# Mutating a nanobody against a Dabb family protein

The target is a Dabb family protein from Pararobbsia silviterrae: MPIRHIVLCQFRPDVPVSAQQDLIDKIEALGKIDGIRFEHFSSGRNVSEEGRSNGFESGFSMDFADAGALTAYLVHPEHQKLGAALVALLESGIDSLCVFDMDIGVHG

The binder starts as this nanobody, numbered sequentially along the chain: DVQLVESGGGLVQPGGSLRLSCAASESIIRFYIMAWYRQGPGEQRELVAVIAKNGMTNYADSVKGRFTISRDNAKNMVYLLMSNLRPEDTAVYYCNRAYYGPWGQGTQVTVSS

Predicted complex (target, then binder):
Amino acid sequence: MPIRHIVLCQFRPDVPVSAQQDLIDKIEALGKIDGIRFEHFSSGRNVSEEGRSNGFESGFSMDFADAGALTAYLVHPEHQKLGAALVALLESGIDSLCVFDMDIGVHG
Amino acid sequence: DVQLVESGGGLVQPGGSLRLSCAASESIIRFYIMAWYRQGPGEQRELVAVIAKNGMTNYADSVKGRFTISRDNAKNMVYLLMSNLRPEDTAVYYCNRAYYGPWGQGTQVTVSS
């Protein structure tokens, strides 16, 4: 069951865009280290005009081949380091992080 | 929010063992990746061990082969079994859900002859 891991963030206003991007680039680079494998990394800012984004103005996503690959990423010490660094830049810590793991198998 | 309370620390000689415990205020640990962190004197807090919902584990290189993280979802507990302790393992140890915070008081481990 392939999974699209989607992360939306509310960065603090005092965090420069360059610092936000630097962290997201480091997360992308995790796909190259031993023990982590994902594909189709994308990142960007919110361009929705519907007013329904609830303050989540930045995000990224990547695809995992199955739940095992996603779990290996989540428990990896390098991911844990970057996850902590991400949360430290958010407006309300962990409450400014929205994670959605989408089943993208034959339906997606 | 969930309250996490660490216990089981103490003074131990090099080569000794300790088992740390992490108790949650509610029966919700089964829904989360859980981790142990430590912070030595003048150091930044670092990951020690992590355990996923499905039981998959990972460890910092400095503790591989010596430490074992486990969970007991029925008792709402997470454990860290520390063996062959070294002076550099001296730190305050914290348990937490993944992604850091809020932090509890931790439990002090001191490895000294």

Every structure and binding outcome we discuss comes from computation rather than measurement.

1. We begin with V50I in the binder's CDR2, where valine rests against target V75. The predicted effect on binding is neutral, judged against the parent sequence, our best design so far. Isoleucine keeps V75 and also reaches target Q80, so there seems to be room for its extra carbon but no reward. We keep valine.

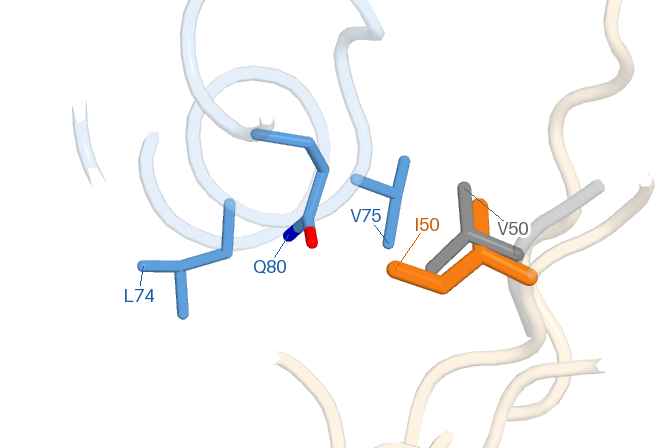
V50I near target L74, V75 and Q80, with the old side chain gray, the new one orange and target residues blue. Here and below, any dashes link polar atoms that lie close in one sampled model; a bond that most other predictions lack is treated as absent in the text.

2. Next is N54G, also in CDR2, where asparagine only grazes target T71. This mutant's affinity is estimated to be close to that of the parent sequence. Glycine makes no lasting contact, which suggests the asparagine contributes little. The parent stays.

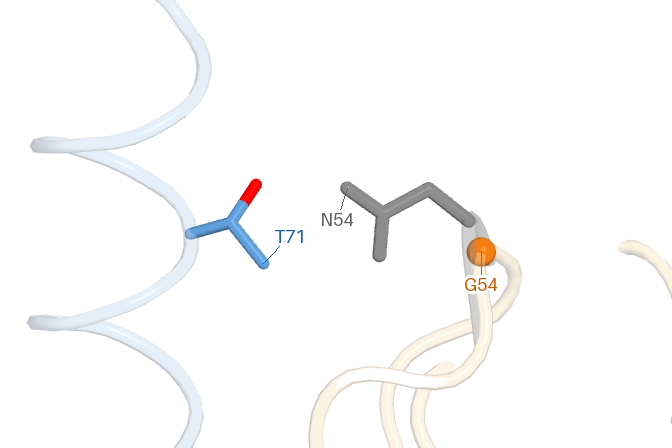
N54G beside target T71.

3. Now we pair N58W in CDR2 with Y99N in CDR3. N58 lies against target V75 and P77, and Y99 against target H79 and G83. When both mutations enter the parent sequence, predicted binding weakens. The mutant cannot be placed reliably on the target. Tryptophan may crowd one site, or asparagine may leave the other underfilled, and we keep neither.

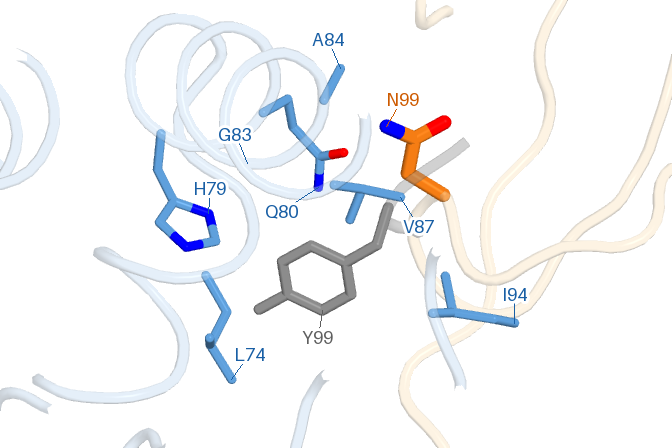
Y99N with target L74, H79, Q80, G83, A84, V87 and I94.

4. We revisit two positions with N54E and Y99F, replacing the asparagine near target T71 and the tyrosine on H79 and G83. Predicted affinity increases, and this becomes the parent sequence. E54 has no steady partner, while F99 adds target Q80 and A84 to the tyrosine's contacts. A nonpolar ring may suit the flat helix surface around G83 and A84, though this pair cannot tell us which mutation deserves credit.

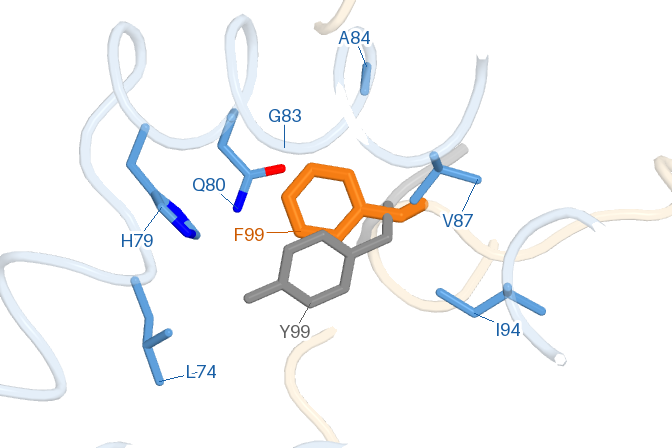
Y99F with target L74, H79, Q80, G83, A84, V87 and I94.

5. Here I33L in CDR1 comes with F99Y. I33 touches target L74, and F99 covers target H79, Q80, G83 and A84. We expect this mutant to lose affinity. Its position on the target is uncertain, so the cause could be leucine's different branching, the restored hydroxyl, or both. We drop the pair.

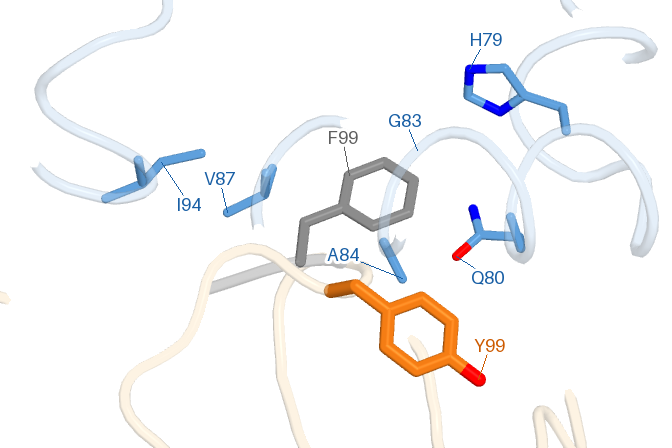
F99Y with target H79, Q80, G83, A84, V87 and I94.

6. Now take I33V alone, shortening the binder side chain that meets target L74. In the prediction, it seems to hurt binding. No dependable binding arrangement emerges. Perhaps this parent needs the larger hydrophobic contact to hold its place, and for now isoleucine stays.

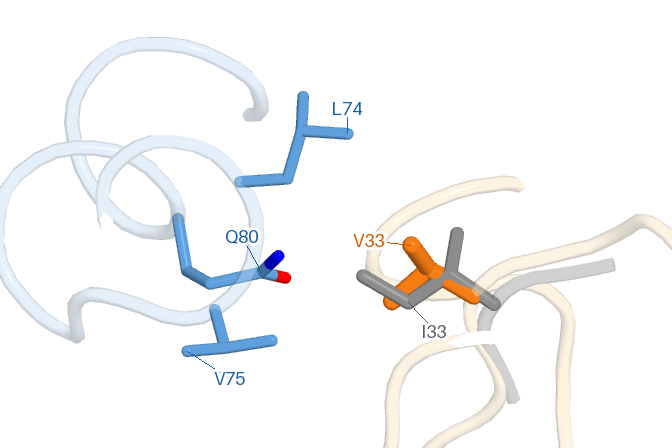
I33V near target L74, V75 and Q80.

7. With F99T, we replace the binder's ring over target H79, Q80, G83 and A84. The computed effect is a reduction in binding. We get no trustworthy structure of the complex, but a small, polar threonine probably cannot cover the helix as a broad ring does. We retain phenylalanine.

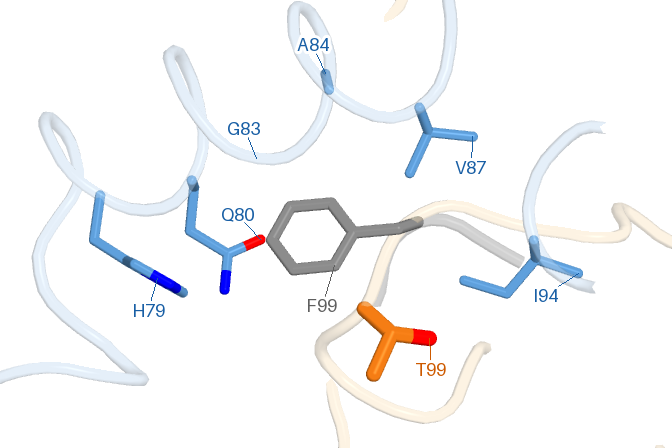
F99T with target H79, Q80, G83, A84, V87 and I94.

8. Next come I33M and Y59T. I33 contacts target L74, while Y59, in CDR2, just brushes target P77. Affinity is estimated to be lower than that of the parent sequence. Again the placement is unreliable. Flexible methionine may be a poor substitute for isoleucine, but losing the tyrosine could matter too. Neither goes forward.

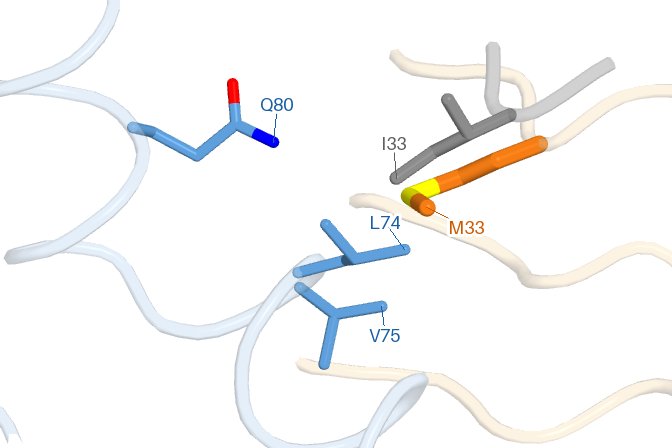
I33M near target L74, V75 and Q80.

9. We return to I33V, at the contact with target L74, and add A98S in CDR3, where alanine hardly reaches target Q80. When the two are introduced, modelled binding improves, giving us a new parent sequence. V33 keeps L74, and S98 donates or accepts a hydrogen bond with Q80. Binder Y37 also hydrogen-bonds to Q80, and binder Y100 meets target L97. Since I33V alone is unfavorable in the same parent, the serine probably makes the difference, by giving the glutamine's amide a polar partner.

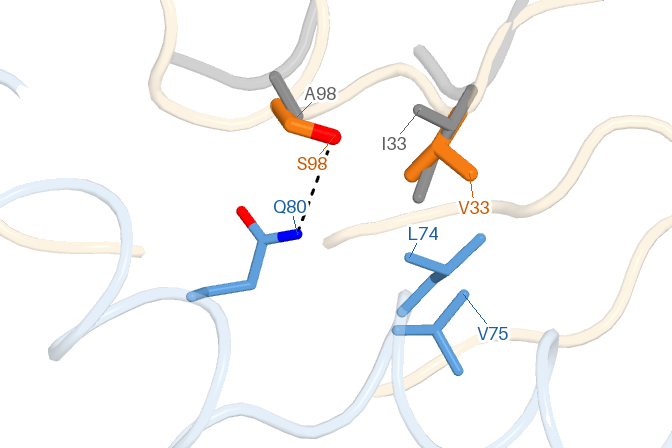
I33V and A98S near target L74, V75 and Q80.

10. Further along CDR3 we make G101S, at a glycine in marginal contact with target I94. Predicted affinity rises, and we adopt this mutant as the parent sequence. Yet serine has no steady target contact, and binder V33, Y37 and Y100 lose their respective contacts with L74, Q80 and L97. The contacts do not explain this gain.

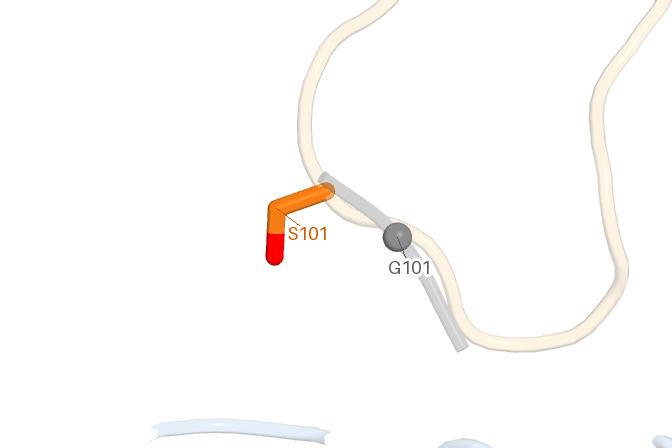
G101S, with no target residue close enough to draw.

11. Now we test F99Y by itself. In this parent, F99 spans target H79, Q80, G83, A84 and V87. The mutant is expected to lose affinity. Tyrosine hydrogen-bonds to H79 and still touches the other residues, so an added hydrogen bond is no guarantee of improvement. It may not repay the cost of taking the hydroxyl out of water. F99 stays.

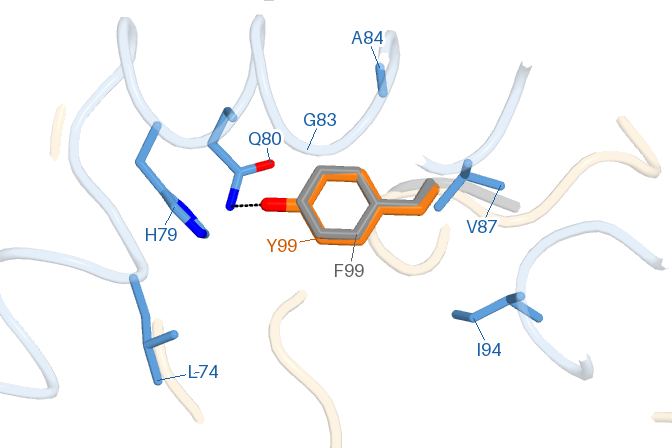
F99Y with target L74, H79, Q80, G83, A84, V87 and I94.

12. We combine V50L, at the contact with target V75, and R97S in CDR3, where arginine skims target I94. Together they seem to hurt predicted binding severely. L50 touches target V75, P77 and Q80, while S97 has no stable contact. Binder V33 regains L74, but F99 gives up Q80 and A84 and picks up I94. That shift of the ring may be costly, though we cannot assign it to either mutation. We discard both.

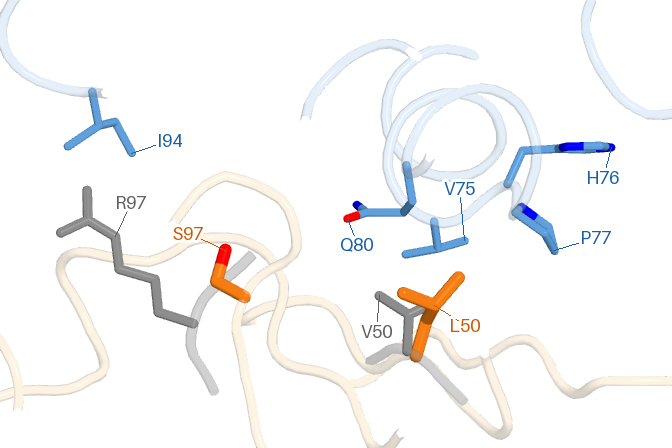
V50L and R97S with target V75, H76, P77, Q80 and I94.

13. Back in CDR2, T57A changes a residue that only brushes target V75. The computed effect on binding is neutral. Alanine makes the same faint contact, so the threonine side chain probably does little here. The parent sequence is unchanged.

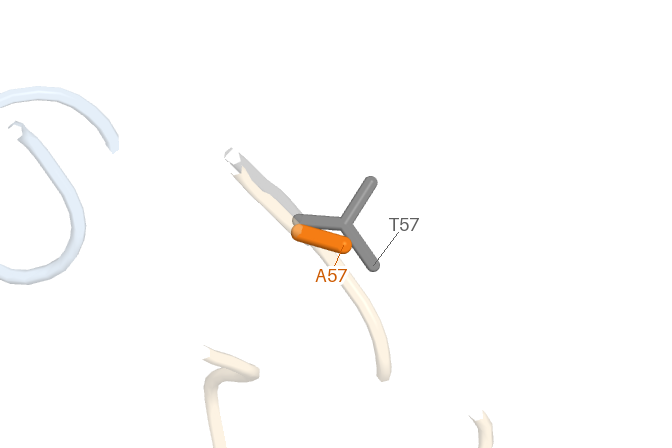
T57A, with no target residue near enough to show.

14. Consider N58D with S98G. N58 sits against target V75 and P77, and S98 hydrogen-bonds to target Q80. Affinity is estimated to be far lower than that of the parent sequence. The mutant has no reliable placement. Aspartate would put a charge beside nonpolar side chains, and glycine removes the bonding hydroxyl. Either could be responsible, and we keep neither.

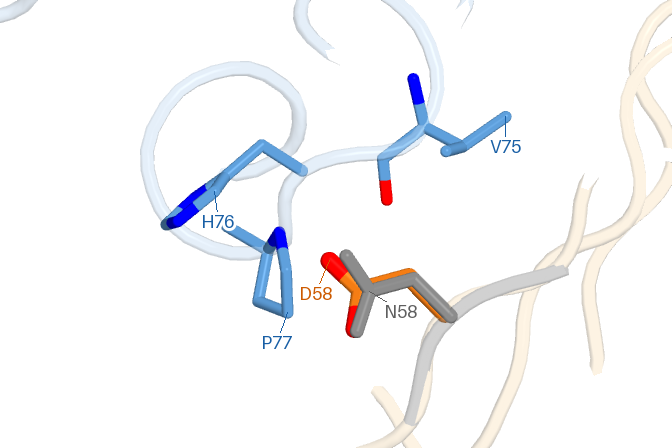
N58D, with the mutant overlaid on the parent's pose, near target V75, H76 and P77.

15. Now we make R97G alone, removing the binder's arginine at the edge of target I94. With this mutation, predicted binding improves, and we have a new parent sequence. Glycine makes no steady contact, but binder Y32, in CDR1, now lies against target T71 and L74 and hydrogen-bonds to T71. Glycine's small size or flexibility may let the loops settle differently. Losing the arginine is therefore unlikely, by itself, to explain mutant 12.

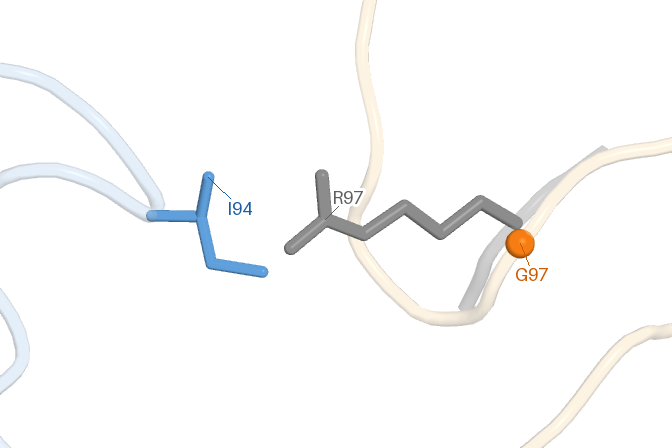
R97G near target I94.

16. With Y32F, we remove the hydroxyl from the binder's ring on target T71 and L74. This mutant is predicted to keep the affinity of the parent sequence. Phenylalanine loses the hydrogen bond but holds both packing contacts, suggesting that the ring matters more than the hydroxyl. We stay with tyrosine.

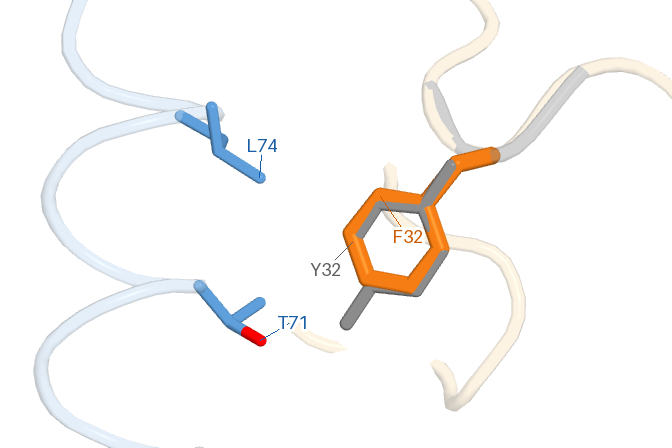
Y32F with target T71 and L74.

Our best design is mutant 15, which carries I33V, N54E, R97G, A98S, Y99F and G101S. Its modelled interface is confident, and it is predicted to bind far better than the starting nanobody.

Here is its sequence: DVQLVESGGGLVQPGGSLRLSCAASESIIRFYVMAWYRQGPGEQRELVAVIAKEGMTNYADSVKGRFTISRDNAKNMVYLLMSNLRPEDTAVYYCNGSFYSPWGQGTQVTVSS

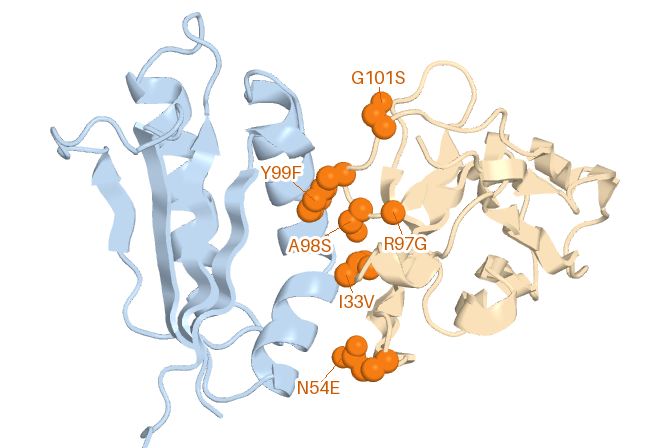
The final complex, with the target pale blue, the binder pale orange and side chains that differ from the start as orange spheres.

So what does this target want? The predictions favor covering its helical surface from T71 to V87 with mostly nonpolar contacts. Binder F99 lies over target Q80, G83, A84 and V87, and phenylalanine is preferred there to tyrosine or threonine. A small polar S98 hydrogen-bonds to target Q80. An aromatic ring at binder position 32, with or without its hydroxyl, covers target T71 and L74.

Binder L47, V50, M56 and N58 cover the patch formed by target T71, A72, V75, P77 and Q80, with valine or isoleucine acceptable at 50. Binder E54 also hydrogen-bonds to T71 in the final model, though its own contribution is untested. Glycine at binder position 97 and serine at 101 are favored, apparently indirectly.

The predictions argue against a small polar residue or an added hydroxyl at binder position 99, and against shortening I33 without S98. Tryptophan or aspartate at 58, leucine at 50 and glycine at 98 also call for caution, although each appears only in a paired mutant with weaker predicted binding.